# Designing a minibinder against an Absiella TrmB-domain protein

The target is a transcription regulator TrmB N-terminal domain-containing protein from an unclassified Absiella, or possibly one domain of it.

Target sequence: MAKCRKSAEKVPESDNGLLKSVGNYIKVELTKQQQIIYKRIVEKGEVTTVEVENLLGVKQRRARAILKEMIDKNIITRIGASKNTRYILKETNH

The site is mostly helical. It offers nonpolar surface at Val22, Tyr25, Ile26, Tyr38 and Val42, alongside charged Lys39, Glu43 and Lys44.

Starting 64-residue minibinder: SFEMRAVREIMRNLREVGRLKREGRDPRRARRLKMRIYELLAMLKKEPGFENFINLVLFILPDQ

Co-folded model of the target and the binder:
């Protein structure tokens, strides 16, 4: 039983949600984990780091790194301070 | 382009459907927005290269 599958263990390699196919359309390159987070935010309105940890089965440092990348991709934004930090969808067309 | 406008409208409508579902209000509007999303996806299916985007939207779309 090779211990090769811990990270992203439930994320098969089938097409990691790349959206840069063809043309000049939306360039949203979300990993499968990021798609799961995005879906949760759409459903719940927001997400906290702890919720991401539980949702993906990852530790805090990794959850924060994934969320940071989503912020850098301009698809979510961080609100609140310190212990009340949470993440919401970034507004568009404003 | 038409495709870029369709993508942008789909994403905007997804956010609004999520909001309406969270607030538990205005189910007729939420249903109309979902139908509009499906209509736009059907139009994008006619173009090559949008399969991954279509699958992402279907994955994200609140089911209710």
């Amino acid at each position: 039983m090779a211990k090769c599958r811990k990270s992203a263990e439930k994320v098969p390699e089938s097409d990691n949600g790349l959206l840069k196919s063809v043309g000049n359309y939306i360039k949203v390159e979300l990993t499968k984990q990021q798609q799961i987070i995005y879906k949760r935010i759409v459903e719940k309105g927001e997400v906290t780091t702890v919720e991401v940890e539980n949702l993906l089965g990852v530790k805090q440092r990794r959850a924060r790194a994934i969320l940071k990348e989503m912020i850098d991709k301009n698809i979510i934004t961080r609100i609140g301070a310190s212990k009340n930090t949470r993440y919401i969808l970034k507004e568009t067309n404003h | 382009s038409f495709e870029m406008r369709a993508v942008r409208e789909i994403m905007r409508n997804l956010r609004e459907v999520g909001r309406l579902k969270r607030e538990g209000r205005d189910p007729r509007r939420a249903r109309r927005l979902k139908m509009r999303i499906y209509e736009l996806l059907a139009m994008l299916k006619k173009e090559p290269g949008f399969e991954n985007f279509i699958n992402l939207v279907l994955f994200i779309l609140p089911d209710q």

All structures and outcomes here are computed predictions, plausible but not checked by experiment. Each variant is made from, and compared with, the working design, meaning the best so far. Substituted residues always belong to the binder.

## Alanine in place of Gly18, glutamate in place of Pro62

Gly18 in helix 1 and Pro62 in helix 3 both graze target Val42. Should these substitutions be avoided?

Result: No, they boost predicted binding, and both enter the working design. The binder shifts, Ala18 rests against target Glu43, and Glu62 brushes target Lys39. Binder Arg15 gains a salt bridge to target Glu91. Alanine may steady the helix while adding a little packing surface.

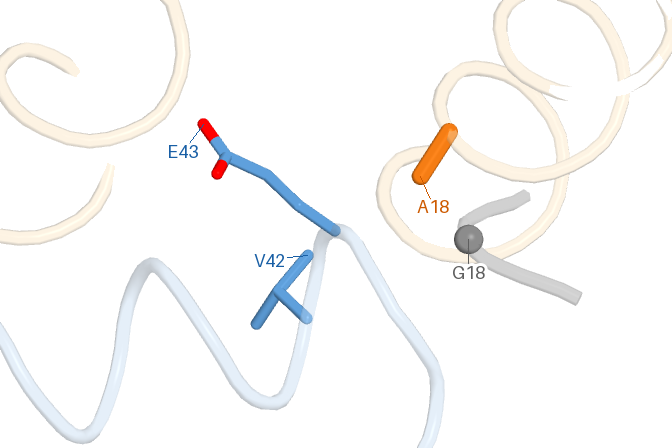
Alanine (orange) in place of Gly18 (gray), with target Val42 and Glu43 (blue). The close-ups each come from a single predicted structure, whose polar contacts are dashed; the text counts only contacts that most of the models share.

## Glutamine in place of Arg8, tyrosine in place of Gln64

Arg8 in helix 1 skims target Thr92 and Asn93, while terminal Gln64 lies against target Lys39. Would dropping this variant mean missing a better binder?

Result: No, predicted binding declines. Gln8 makes no lasting contact and Tyr64 moves to target Glu43. Binder Val7 and Arg22 lose their packing against target Ile26 and Lys44, respectively, which may explain the decline.

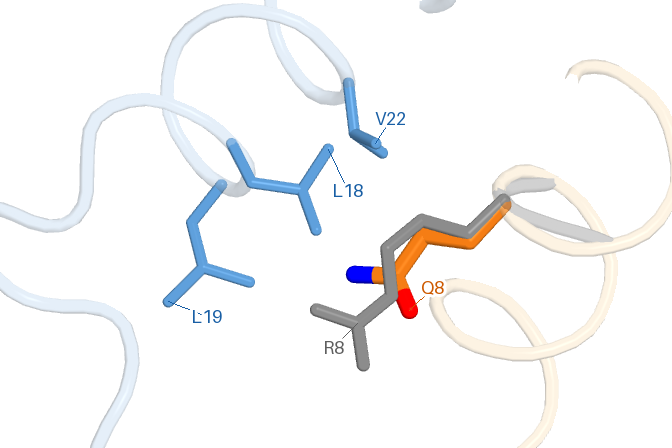
Glutamine in place of Arg8, with target Leu18, Leu19 and Val22 and the old binder overlaid on the new pose.

## Phenylalanine in place of Gly49, aspartate in place of Gln64

Loop residue Gly49 grazes target Leu18, Ile26 and Lys27, and Gln64 meets target Lys39. Is this variant expected to bind less or more avidly?

Result: Less avidly. Phe49 packs against target Ile26 and Asp64 forms a salt bridge with target Lys39. However, the binder shifts and its Met11 leaves target Tyr38, a loss that may outweigh the gains.

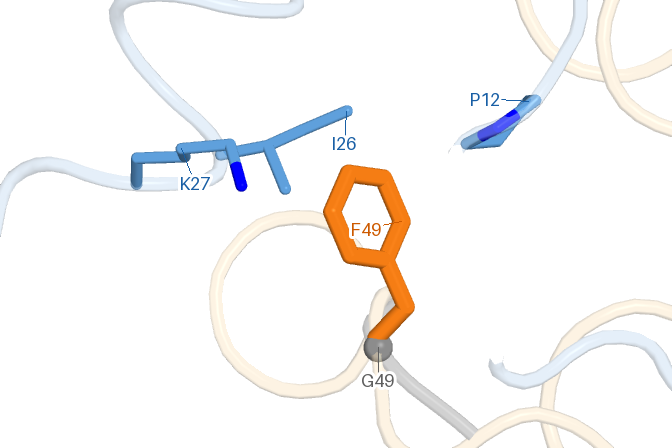
Phenylalanine in place of Gly49, with target Pro12, Ile26 and Lys27 and the old binder overlaid on the new pose.

## Phenylalanine in place of Arg15, tyrosine in place of Phe59

Arg15 in helix 1 contacts target Leu89 and pairs with Glu91. Phe59 in helix 3 lies along target Lys32, Gln35, Ile36 and Lys39. What is the predicted effect on binding?

Result: None. The working design stays. Phe15 packs against target Val42 and Leu89, perhaps offsetting the lost salt bridge, while Tyr59 preserves most of the old ring's contacts.

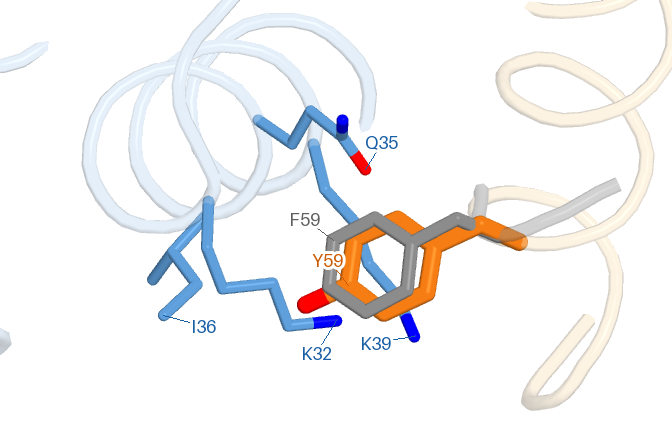
Tyrosine in place of Phe59, with target Lys32, Gln35, Ile36 and Lys39.

## Valine in place of Asn52, methionine in place of Leu56

In helix 3, Asn52 brushes target Glu29, and Leu56 nestles among target Leu30, Gln35 and Tyr38. How does this variant compare with the working design?

Result: It probably underperforms by a wide margin. No reliable binding arrangement emerges, so contacts cannot explain why. Flexible methionine may fit less snugly, or valine may weaken the helix.

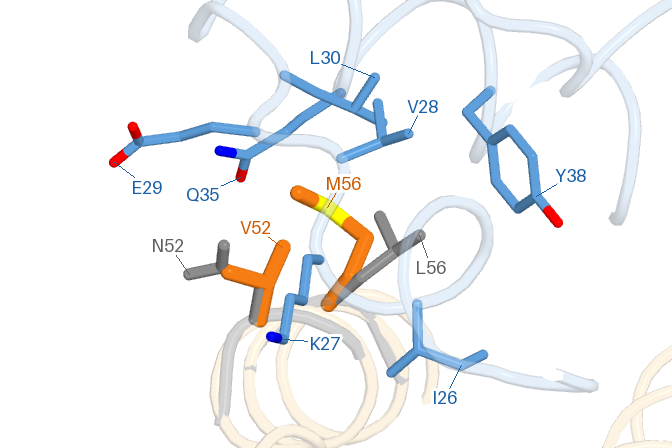
Methionine in place of Leu56 and valine in place of Asn52, overlaid on the earlier pose, with target Glu29, Leu30, Gln35 and Tyr38.

## Arginine in place of Ala18, tyrosine in place of Phe50

Ala18 rests on target Glu43, and loop residue Phe50 on target Ile26. Should these substitutions be avoided?

Result: Yes, predicted binding drops sharply, and the binder's placement becomes uncertain. Arginine may be too bulky despite the nearby negative charge, or tyrosine's hydroxyl may suit a nonpolar contact poorly.

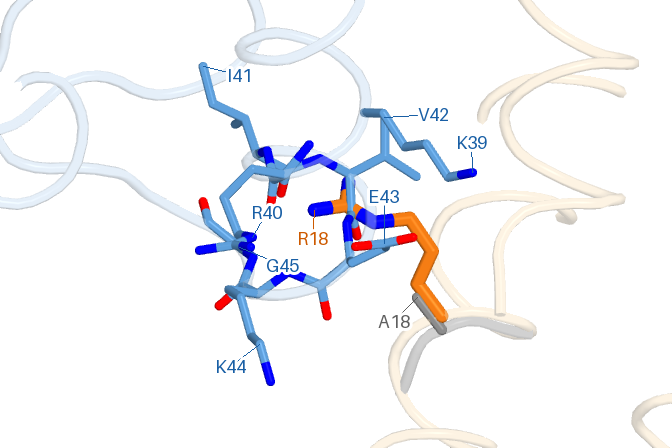
Arginine in place of Ala18, overlaid on the earlier pose, with target Lys39 through Gly45.

## Arginine in place of Glu3, proline in place of Arg8

Early in helix 1, Glu3 has no stable contact, and Arg8 skims target Thr92 and Asn93. Would skipping this variant mean missing a better binder?

Result: No, it is predicted to bind about the same. Arg3 only grazes target Val22, and Pro8 has no steady partner. Both positions seem peripheral, which may be why even helix-breaking proline is tolerated.

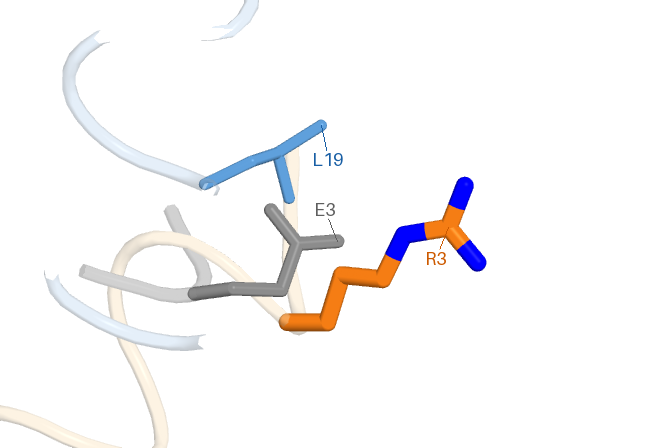
Arginine in place of Glu3, with target Leu19.

## Phenylalanine in place of Met4, leucine in place of Gln64

Met4 in helix 1 sits against target Val22, and Gln64 against target Lys39. Is the modelled binding less or more avid?

Result: More avid, and both substitutions are carried forward. Phe4 covers target Ser21 and Val22, while Leu64 just reaches target Glu43. Binder Val7 gains packing against target Val22, and binder Asp63 against target Lys39. The broad ring plausibly helps seat helix 1.

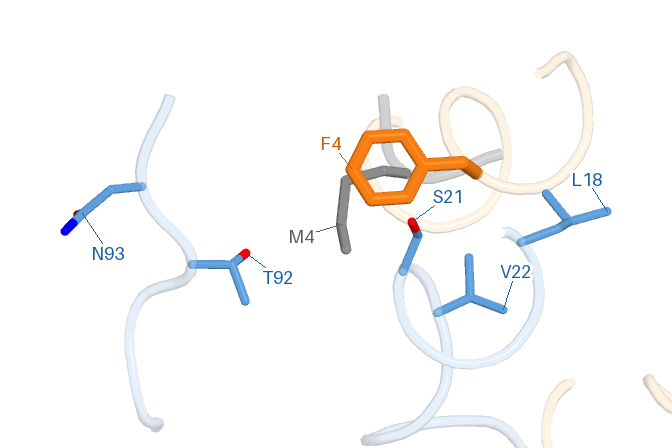
Phenylalanine in place of Met4, with target Leu18, Ser21 and Val22.

## Arginine in place of Met11, asparagine in place of Phe59

Met11 in helix 1 lies against target Tyr25 and Tyr38. Phe59 covers target Gln35, Ile36 and Lys39, with a backbone hydrogen bond to the last. Which word describes the predicted change in binding?

Result: Decline, and a large one. Arg11 only skims the two tyrosines and target Lys90 and Thr92, while Asn59 scarcely reaches target Lys39. These polar side chains apparently cannot replace the hydrophobic packing.

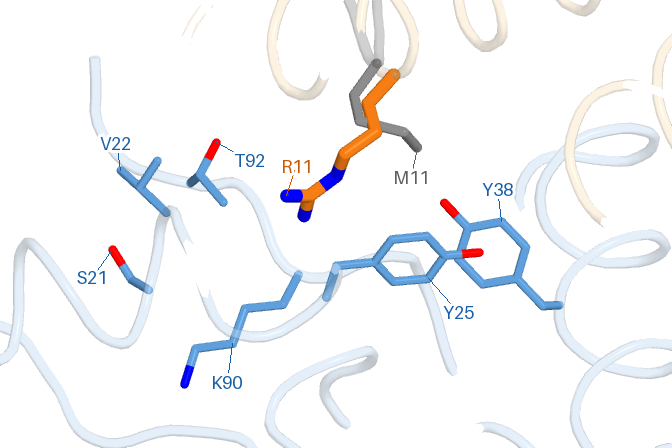
Arginine in place of Met11, with target Tyr25, Tyr38, Lys90 and Thr92.

## Proline in place of Val7, glutamate in place of Phe53

Val7 in helix 1 contacts target Val22 and Tyr25, and Phe53 in helix 3 shares that tyrosine. How does this variant fare against the working design?

Result: It probably underperforms. The binder shifts, Pro7 loses steady contact, and Glu53 merely brushes target Ile26 and Lys27. Binder Phe4 and Phe50 come away from target Val22 and Ile26, respectively. A distorted helix or the added charge could unsettle this nonpolar cluster.

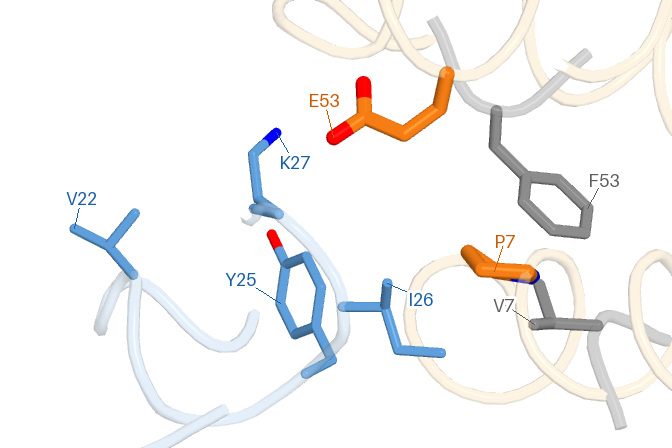
Proline in place of Val7 and glutamate in place of Phe53, with target Val22, Tyr25, Ile26 and Lys27.

## Glutamate in place of Phe53, lysine in place of Leu64

Phe53 leans on target Tyr25, and Leu64 grazes target Glu43. Should this pair be avoided?

Result: Yes, predicted binding falls steeply. In a shifted pose, Glu53 meets target Ile26 and forms a salt bridge with Lys27, while binder Lys64 has no stable contact. Binder Phe4, Val7 and Phe50 all lose packing, suggesting that one charge pair cannot make up for a disrupted hydrophobic patch.

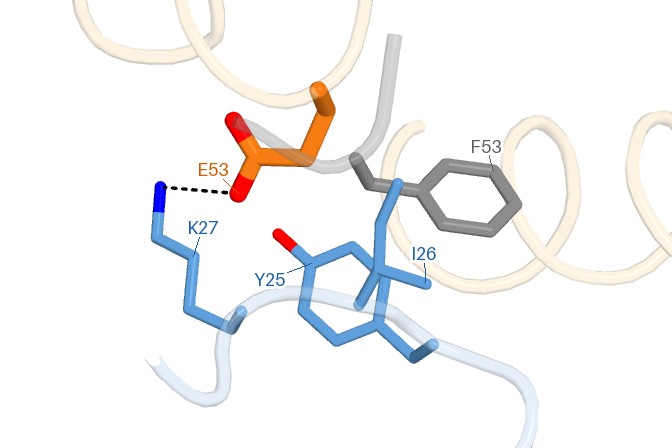
Glutamate in place of Phe53, with target Tyr25, Ile26 and Lys27.

## Lysine in place of Arg15, leucine in place of Gly49

Arg15 contacts target Leu89 and bridges to Glu91, while Gly49 skims target Ile26. Would discarding this variant forfeit a better binder?

Result: No, expected binding is about the same. Lys15 keeps target Leu89 but loses the salt bridge, and Leu49 settles against target Ile26. The bridge may matter little, or the changes may cancel.

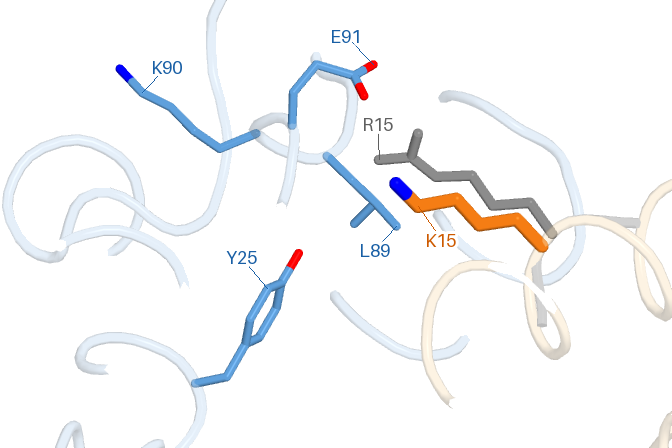
Lysine in place of Arg15, with target Tyr25, Leu89, Lys90 and Glu91.

## Leucine in place of Arg15, alanine in place of Glu47

Arg15 still engages target Leu89 and Glu91, and loop residue Glu47 has no lasting target contact. Is this variant predicted to bind less or more avidly?

Result: More avidly, so it becomes the working design. Leu15 packs against target Val42, and Ala47 has no steady partner. Leucine may suit this nonpolar spot, but phenylalanine also reaches it in a neutral variant, so shape or the accompanying substitutions may matter.

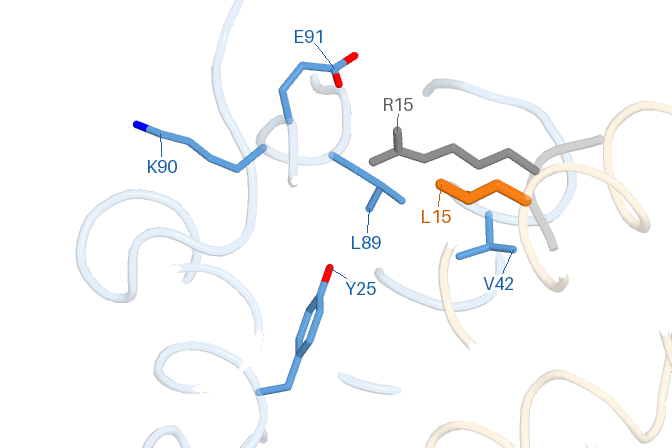
Leucine in place of Arg15, with target Val42, Leu89 and Glu91.

## Tyrosine in place of Leu14, leucine in place of Arg22

In helix 1, Leu14 brushes target Val42. Arg22 hydrogen-bonds to the target backbone at Val42 and Glu43 and lies along Glu43 and Lys44. What is predicted for binding?

Result: Decline, a severe one, with no dependable pose to inspect. Leucine's side chain cannot donate arginine's hydrogen bonds, and tyrosine may crowd the interface.

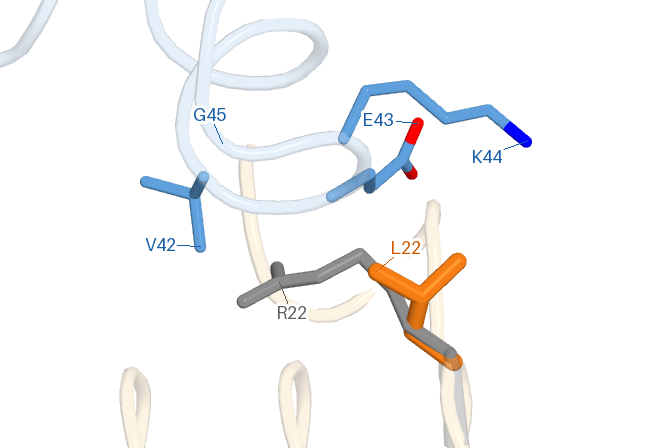
Leucine in place of Arg22, overlaid on the earlier pose, with target Val42 through Gly45.

## Lysine in place of Arg22, serine in place of Gly49

Arg22 holds the target backbone at Val42 and Glu43, and Gly49 grazes target Ile26. How does this variant measure up to the working design?

Result: It probably underperforms. Lys22 only brushes target Lys44, Ser49 still grazes target Ile26, and binder Met11 and Phe59 each lose an interaction. Positive charge alone seems insufficient without arginine's forked hydrogen-bonding group.

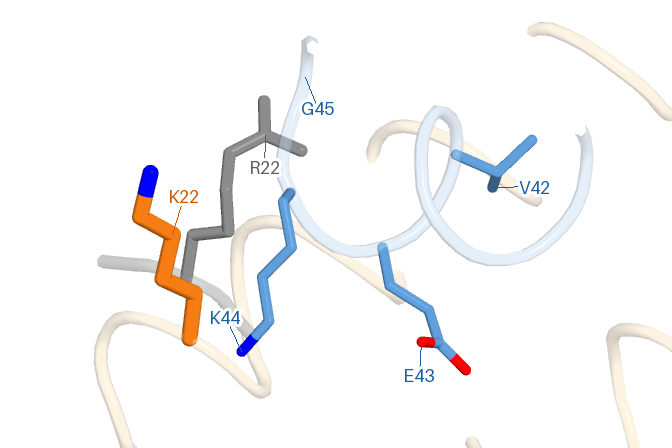
Lysine in place of Arg22, with target Val42 through Gly45.

## Valine in place of Ala18, serine in place of Phe53

Ala18 now sits against target Val42, and Phe53 against target Tyr25. Are these substitutions best avoided?

Result: Yes, modelled binding drops greatly. The binder shifts, Val18 meets target Glu43, and binder Arg22 loses its hydrogen bond to target Val42. Ser53 still contacts target Tyr25, but binder Met11 does not. Branched valine may displace the helix, or serine may offer too little nonpolar surface.

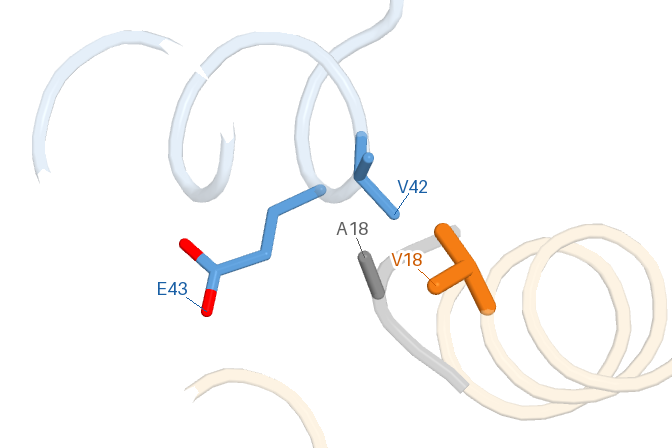
Valine in place of Ala18, with target Val42 and Glu43.

## Serine in place of Arg22, leucine in place of Ile60

Arg22 bonds to the target backbone at Val42 and Glu43. Ile60 in helix 3 contacts target Tyr38, Lys39 and Val42. Would leaving this variant out mean missing a better binder?

Result: No, predicted binding declines. Leu60 keeps the same partners, but Ser22 hardly reaches target Glu43. The lost hydrogen bonds likely outweigh a new salt bridge between binder Glu62 and target Lys39.

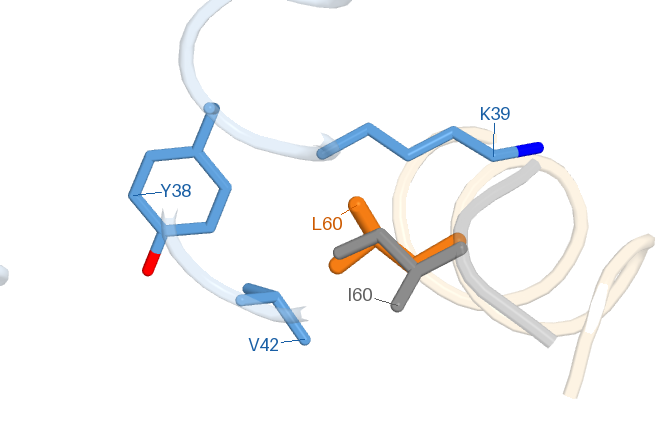
Leucine in place of Ile60, with target Tyr38, Lys39 and Val42.

## What does this target want from a binder?

The best design carries Phe4, Leu15, Ala18, Ala47, Glu62 and Leu64, and is predicted to bind far better than the start, with a confidently modelled interface.

Final sequence: SFEFRAVREIMRNLLEVARLKREGRDPRRARRLKMRIYELLAMLKKAPGFENFINLVLFILEDL

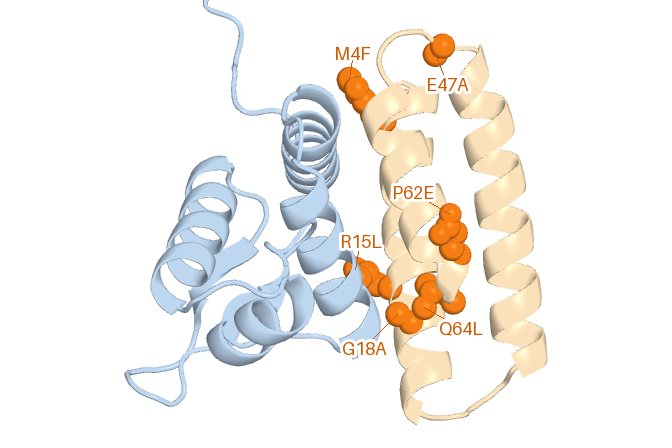
The final complex, with the target pale blue, the binder pale orange and side chains that differ from the start as orange spheres.

The predictions favor a broad hydrophobic face. Binder Phe4, Val7, Met11, Phe50 and Phe53 cover the target around Val22, Tyr25 and Ile26. Binder Leu15, Leu56, Ile60 and an aromatic residue at 59 line the target helix from Lys32 to Val42. Beside this face, they favor small alanine at binder position 18 and arginine at 22 to hydrogen-bond to the target backbone, while binder Asp63 pairs with target Lys39.

Because the substitutions come in pairs, individual effects remain inferences. Still, the predictions argue against polar residues at binder positions 11, 53 and 59, proline at 7, larger residues at 18, replacing Arg22, and gaining salt bridges at the expense of hydrophobic packing.